# Tuning a nanobody against an Xcc1710-like domain

The starting design is a 114-residue nanobody modelled against an Xcc1710-like domain-containing protein from Pseudomonadota. All structures and binding outcomes here come from computed models of the complex, not from measurement.

Target, possibly one domain of the full protein: MKLTLETSAANLISAWEPDAIRVGKNWLRGHLILSSQHIIRDWAVTAPEALQAHDLKPAIDLGPKIILLGTGNRMVLPDINLMTELASQGIGLEIMDTPAACRTYNVLIHEYRDVVAALFIG

Starting nanobody: QVQLQESGGGLVQAGGSLRLSCAASGSPLSGLLAGWYRQAPGKQREFVAISYRGVTKYAGSVKGRFTISRDNAKNTVYLQMNSLEPEDTAVYYCNVFKGPNQYWGQGTQVTVSA

Here is the predicted structure of the unmutated complex.
Amino acid sequence: MKLTLETSAANLISAWEPDAIRVGKNWLRGHLILSSQHIIRDWAVTAPEALQAHDLKPAIDLGPKIILLGTGNRMVLPDINLMTELASQGIGLEIMDTPAACRTYNVLIHEYRDVVAALFIG
Amino acid sequence: QVQLQESGGGLVQAGGSLRLSCAASGSPLSGLLAGWYRQAPGKQREFVAISYRGVTKYAGSVKGRFTISRDNAKNTVYLQMNSLEPEDTAVYYCNVFKGPNQYWGQGTQVTVSA
């Protein structure tokens, strides 16, 4: 039996830079939402400080138990109510800078499968 | 399950200071969002301060007067309150998020007399 596993096609982040991340062989730019099975490009958000729960709807609709919010090259805290709103839906929100979110995403994708990354890039 | 116990409230004259403590048990606070809220009689509970992974944020009404801090070795979060005003009179609550769960303490009364 070959151990390359066809499910190894899960989206993994292989590299990152201040303005891009690499998923598989592709460098992706712009804010995005990522799960093991989906990439949502052109996430229409402006700044982490102004993020509201409705901005996370595309991530929520992927059915995660955990959302990792990468706030860009520095850790920034969004509106405090965001944590409360996601918690009321049974979703844990972890907030960190985007490089930390990339590292954490890769670890969690192998353990939980129910993780979604929402990343501010650039 | 996280359990939170506030202490340090009391009666103080305007211009005075108090330090509130929130001791946590059942889970380390390291890496968790912890904060302070307050509720005056007849008013909604309002945000005061949060601390999360090295970042702090304050309500505008307390910025410059209040400071949130942590001691992870004691599993405790603090609120240093300086230059207190009668409008700061409220029950102060400690709050922690762990995953999708939110935990609250029972509160500590702060009363600032003119």

Residues are numbered sequentially along each chain, not by an antibody scheme. The binder's CDR2 lies against a target strand and a neighbouring loop. Its Tyr52 rests on target Met75, Leu77 and Ile95 and hydrogen-bonds to Glu94 and the Ile95 backbone. Binder Arg53 touches target Met75, forms a salt bridge with Glu94 and also bonds to the Ile95 backbone. Along the loop, binder Ile50 meets target Leu77 and Ile80, binder Val55 meets target Met75 and Leu77, and binder Lys57 hydrogen-bonds to the target Pro78 backbone.

In CDR1, Leu33 contacts target Ile80 and Met83. In CDR3, Phe97 covers Met83, Thr84 and Ala87 on a target helix, while Pro100 sits against target Gly90, Ile91 and Gly92.

Each trial mutates the parent sequence, meaning the best binder design so far.

## Trial 1: F97D and Q102A

Computed against the parent sequence, F97D with Q102A is strongly negative for binding. No reliable complex emerges. Binder Gln102 only grazes target Thr84, whereas Phe97 covers a largely nonpolar helix face. Placing a charged aspartate there is the likelier problem, although neither mutation is tested alone.

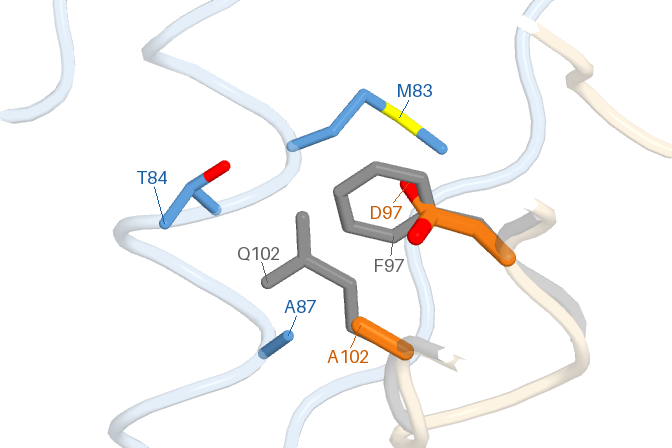
F97D and Q102A are laid onto the parent pose near target Met83, Thr84 and Ala87, with old side chains gray, new ones orange and target residues blue. In every panel, a dashed line is a polar contact in that particular model; a bond that most other predictions lack is treated as absent in the text.

## Trial 2: I50F and Y52F

With I50F and Y52F, predicted association deteriorates sharply. The binder's placement becomes uncertain. Phe52 lacks the hydroxyl that tyrosine offers to target Glu94 and the Ile95 backbone, while Phe50 adds bulk beside target Leu77 and Ile80. Either could be responsible.

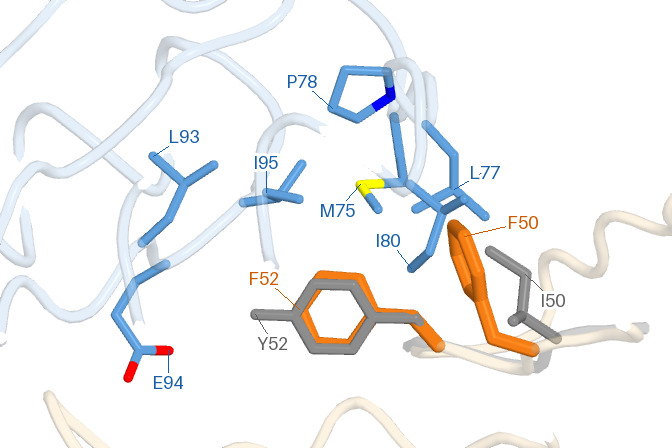
I50F and Y52F appear with target Met75, Leu77, Ile80, Glu94 and Ile95.

## Trial 3: Y52A and R53L

On a first look, Y52A with R53L seems to hurt predicted binding badly. The model settles on no convincing arrangement. Alanine removes the ring that lies on target Met75, Leu77 and Ile95, and leucine cannot form a salt bridge with target Glu94, so packing and polar pairing probably suffer together.

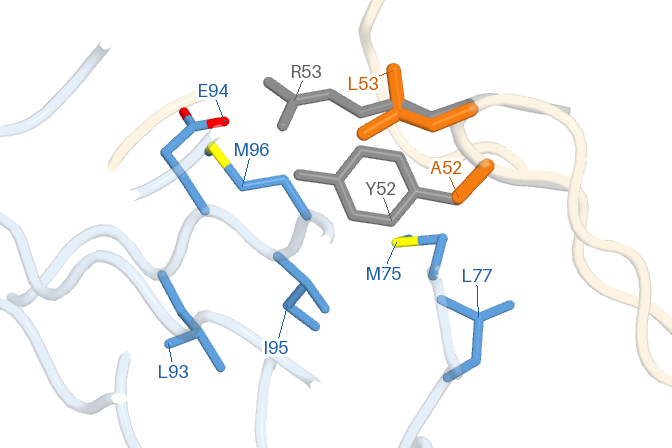
Y52A and R53L are overlaid on the parent pose beside target Met75, Leu77, Glu94 and Ile95.

## Trial 4: V55I and K57P

Relative to the parent sequence, the computed effect of V55I and K57P is strongly negative. There is no dependable pose to inspect. Isoleucine adds just one carbon, but proline removes the lysine that reaches the target Pro78 backbone and restricts the binder's own backbone, making it the more plausible cause.

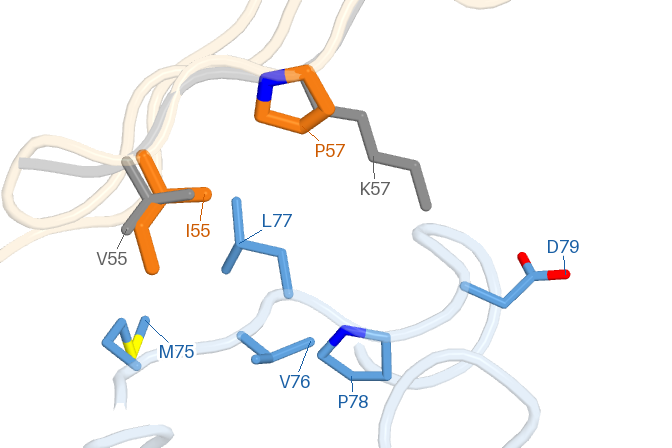
V55I and K57P are laid onto the parent pose along target Met75 through Asp79.

## Trial 5: R53K and V55I

With R53K and V55I, modelled association seems to hold. Binder Lys53 reproduces arginine's contacts, including the salt bridge to target Glu94, and Ile55 additionally reaches target Val76. Binder Phe47 gains contact with target Ile80, as does Lys57 with target Leu77. The extra packing brings no clear benefit, and the starting design remains the parent sequence.

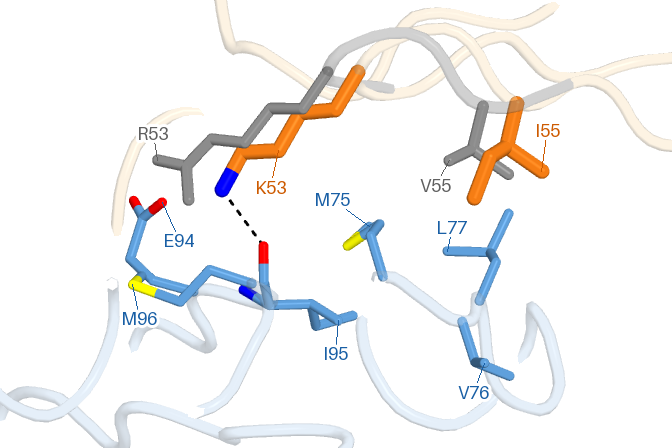
R53K and V55I are shown with target Met75, Val76, Leu77, Glu94 and Ile95.

## Trial 6: I50L and F97L

The pair I50L and F97L seems to help predicted binding. Leu50 keeps target Ile80 but releases Leu77, and Leu97 keeps target Met83 and Thr84 but releases Ala87.

Elsewhere, binder Phe47 meets target Ile80, Tyr52 reaches target Met83, and Lys57 bonds to the target Leu77 backbone, while Leu33 loses target Ile80 and Pro100 loses target Gly92. The leucines may let the interface settle better while keeping it hydrophobic, though their effects cannot be separated. Both enter the parent sequence.

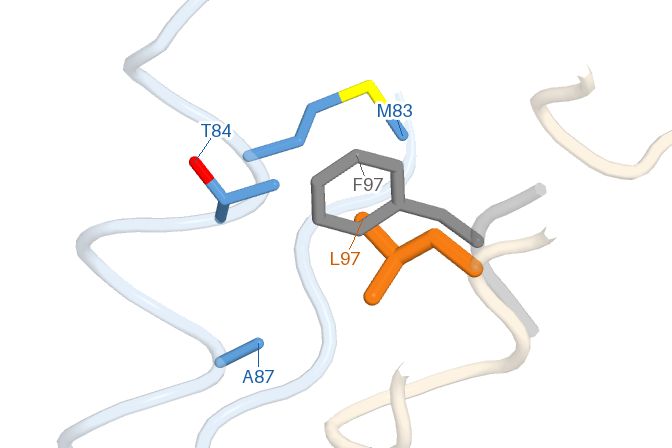
F97L is shown beside target Met83, Thr84 and Ala87.

## Trial 7: V55F and L97E

Computed against the new parent sequence, V55F with L97E is strongly negative for binding. No trustworthy complex forms. Phe55 keeps the nonpolar character suited to target Met75 and Leu77, whereas Glu97 brings charge to the target helix. The parallel with Asp97 suggests that this surface disfavors acids.

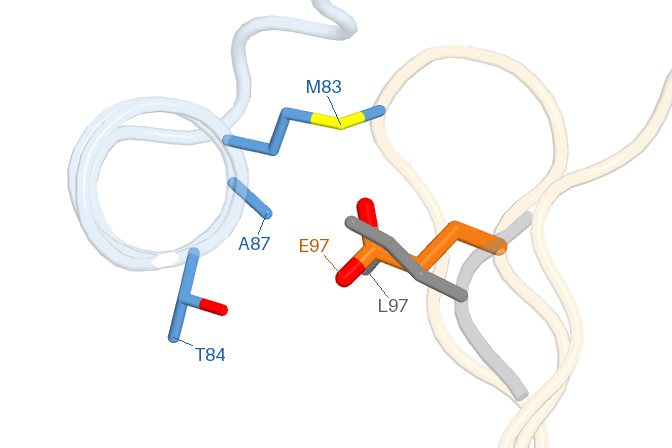
L97E is shown beside target Met83, Thr84 and Ala87.

## Trial 8: Y52N and G99A

With Y52N and G99A, predicted association deteriorates greatly. The binding mode is left unresolved. Asparagine can hydrogen-bond, but probably cannot span target Met75, Leu77 and Met83 and still reach Glu94. Binder Gly99 only brushes target Ala87 and Gly92, yet an added methyl could alter the shape of CDR3.

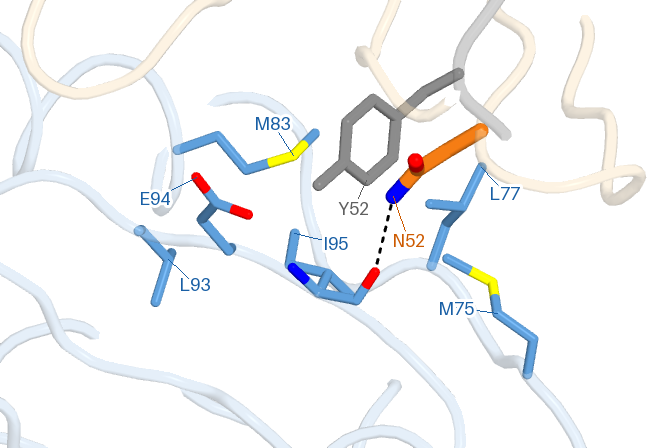
Y52N appears among target Met75, Leu77, Met83, Glu94 and Ile95.

## Trial 9: Y52T and P100Y

Y52T with P100Y seems to hurt modelled binding severely. Again the binder cannot be placed reliably. Threonine retains a hydroxyl but lacks tyrosine's reach toward target Glu94. Tyr100 replaces a compact, rigid residue near target Gly90 and Ile91 with a bulky one, so both sites may contribute.

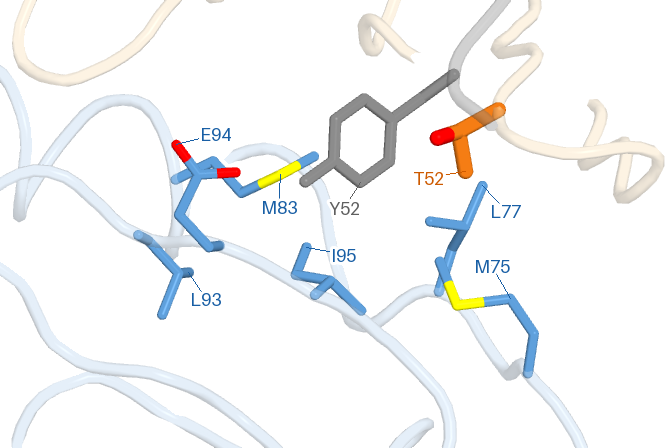
Y52T appears among target Met75, Leu77, Met83, Glu94 and Ile95.

## Trial 10: R53K and G99K

The computed outcome of R53K and G99K is strongly negative relative to the parent sequence. No credible pose results. Because Lys53 preserves the salt bridge to target Glu94 in trial 5, suspicion falls on Lys99, which may crowd target Ala87 and Gly92 or disturb a turn that needs glycine.

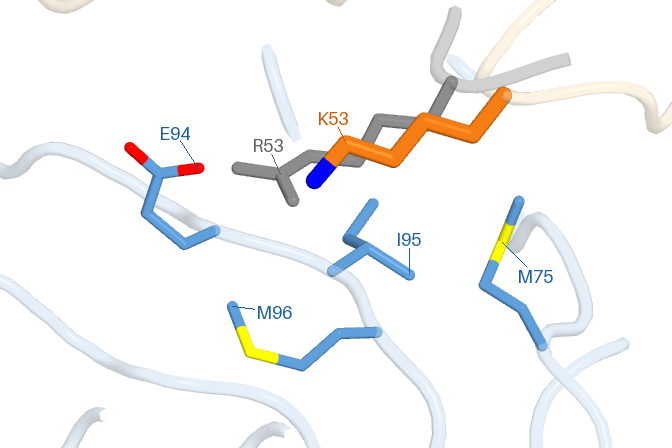
R53K is drawn with target Met75, Glu94, Ile95 and Met96.

## Trial 11: L33Y and V55F

With L33Y and V55F, predicted association seems to improve. Tyr33 keeps target Met83 and extends to Thr84, Phe55 covers target Met75 and Leu77 as valine does, and Arg53 regains target Met75. Broader aromatic surfaces may fit these patches more fully. Both mutations are carried forward, and the tolerance of Phe55 further implicates Glu97 in trial 7.

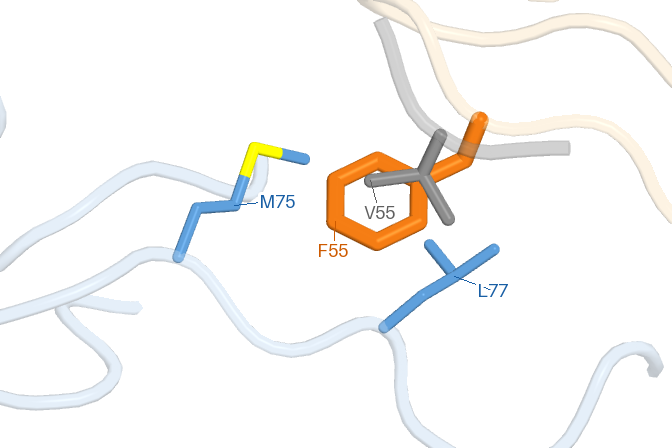
V55F is shown with target Met75 and Leu77.

## Trial 12: K57M and P100H

On inspection, K57M with P100H seems to hurt predicted binding greatly. The complex is too uncertain to interpret. Methionine could in principle pack against target Leu77 and Ile80, but lacks lysine's charged tip. Histidine gives up proline's backbone constraint beside target Gly90 through Gly92. Either loss may matter.

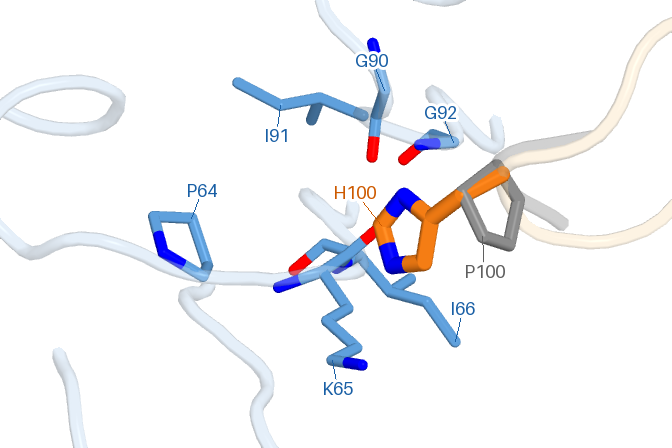
P100H is overlaid on the parent pose near target Lys65, Gly90, Ile91 and Gly92.

## Trial 13: R53K and K57R

Computed against the parent sequence, R53K with K57R is positive for binding. Lys53 retains target Met75 and the Glu94 salt bridge and adds a hydrogen bond to the Ile95 backbone. Arg57 lies on target Leu77 and Ile80, like lysine. The added bond may help, but Lys53 gives no clear gain alongside Ile55 in trial 5, so credit belongs to the pair. Both join the parent sequence.

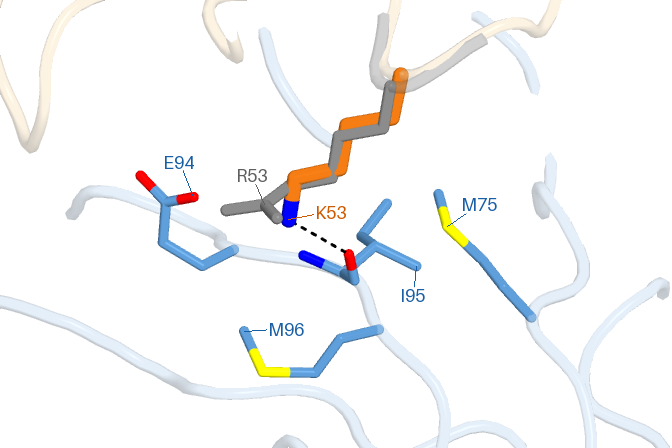
R53K appears beside target Met75, Glu94, Ile95 and Met96.

## Trial 14: L50I and K53R

With the reversions L50I and K53R, modelled association seems to deteriorate. Ile50 still touches target Ile80, and Arg53 keeps its salt bridge but loses the bond to the target Ile95 backbone. That loss may count, yet binder Arg57 gains bonds to the backbone of target Leu77 and Pro78, and Pro100 gains target Gly92. The contacts do not fully explain the decline.

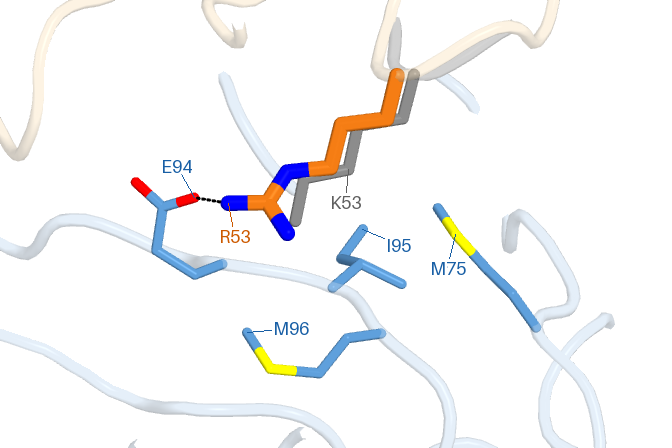
K53R appears beside target Met75, Glu94, Ile95 and Met96.

## Trial 15: L50F and P100H

L50F with P100H seems to hurt predicted binding. Phe50 leaves target Ile80 for Leu77 and Asn81, while His100 keeps target Ile91 but trades Gly90 for Lys65. Binder Lys53 also loses its salt bridge to target Glu94, suggesting that the larger side chains shift the interface beyond their own sites.

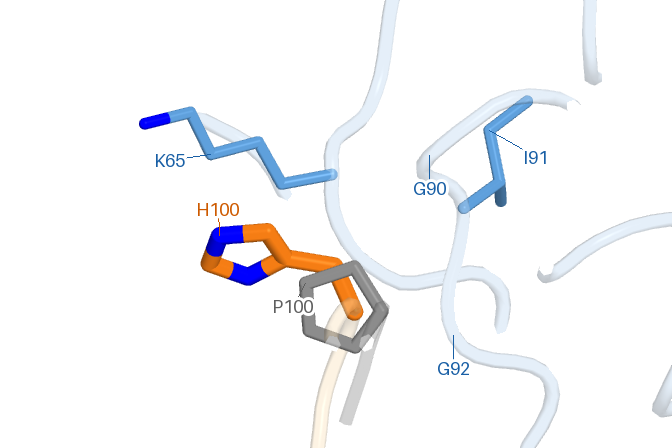
P100H is drawn with target Lys65, Gly90, Ile91 and Gly92.

## Trial 16: R57L and L97S

Against the parent sequence, the computed effect of R57L and L97S is strongly negative. No well-defined complex is found. Small, polar serine probably cannot replace leucine, which in this parent touches target Met83, Thr84 and Ala87. Leu57 also gives up length and charge beside target Leu77 and Ile80.

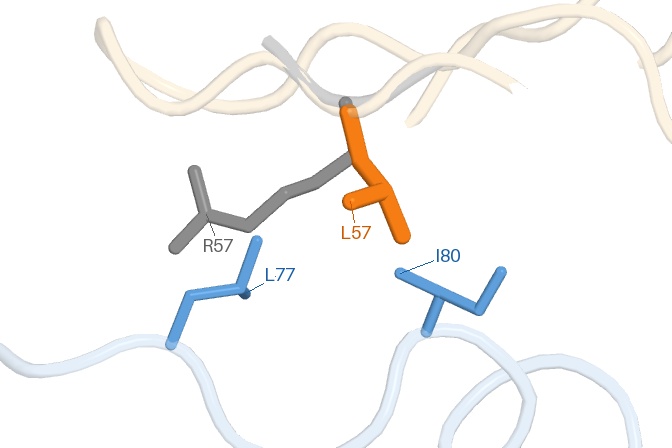
R57L is laid onto the parent pose beside target Leu77 and Ile80.

## Trial 17: R57F and P100L

With R57F and P100L, predicted association deteriorates steeply. The model offers no reliable placement. As in trial 12, the binder loses both the basic residue beside target Leu77 and the proline against target Gly90 and Ile91. Hydrophobicity alone appears insufficient at one or both sites, and the parent sequence stands.

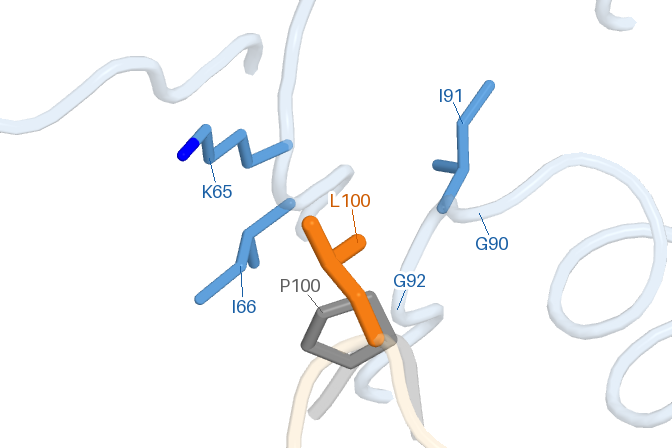
P100L is overlaid on the parent pose near target Lys65, Ile66, Gly90, Ile91 and Gly92.

## The final design and what the target favors

The best design comes from trial 13 and is predicted to bind far better than the start, with a confidently modelled interface. It carries L33Y, I50L, R53K, V55F, K57R and F97L.

Final nanobody: QVQLQESGGGLVQAGGSLRLSCAASGSPLSGLYAGWYRQAPGKQREFVALSYKGFTRYAGSVKGRFTISRDNAKNTVYLQMNSLEPEDTAVYYCNVLKGPNQYWGQGTQVTVSA

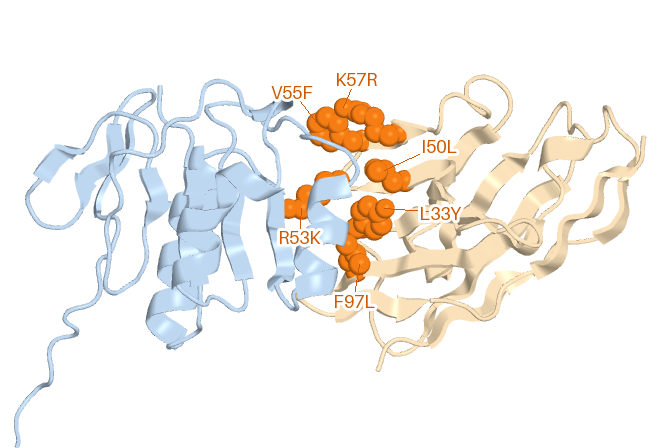
The final complex shows the target in pale blue and the binder in pale orange, with side chains that differ from the start as orange spheres.

Because mutations come in pairs, preferences at single positions are inferences. At the target strand, the predictions favor binder Tyr52, which combines ring packing with hydrogen bonds, and a basic residue at 53 to pair with target Glu94, preferably lysine in the final setting. Over the target loop from Met75 to Ile80, they favor binder Leu50 supported by framework Phe47, a hydrophobic residue such as phenylalanine at 55, and a long, basic side chain at 57. Binder Tyr33 and Leu97 suit the target helix, and Gly99 and Pro100 suit the stretch that follows it.

The predictions argue against acidic or small polar residues at binder position 97, phenylalanine at 50, nonpolar replacements at 57, and substitution of Tyr52, Gly99 or Pro100.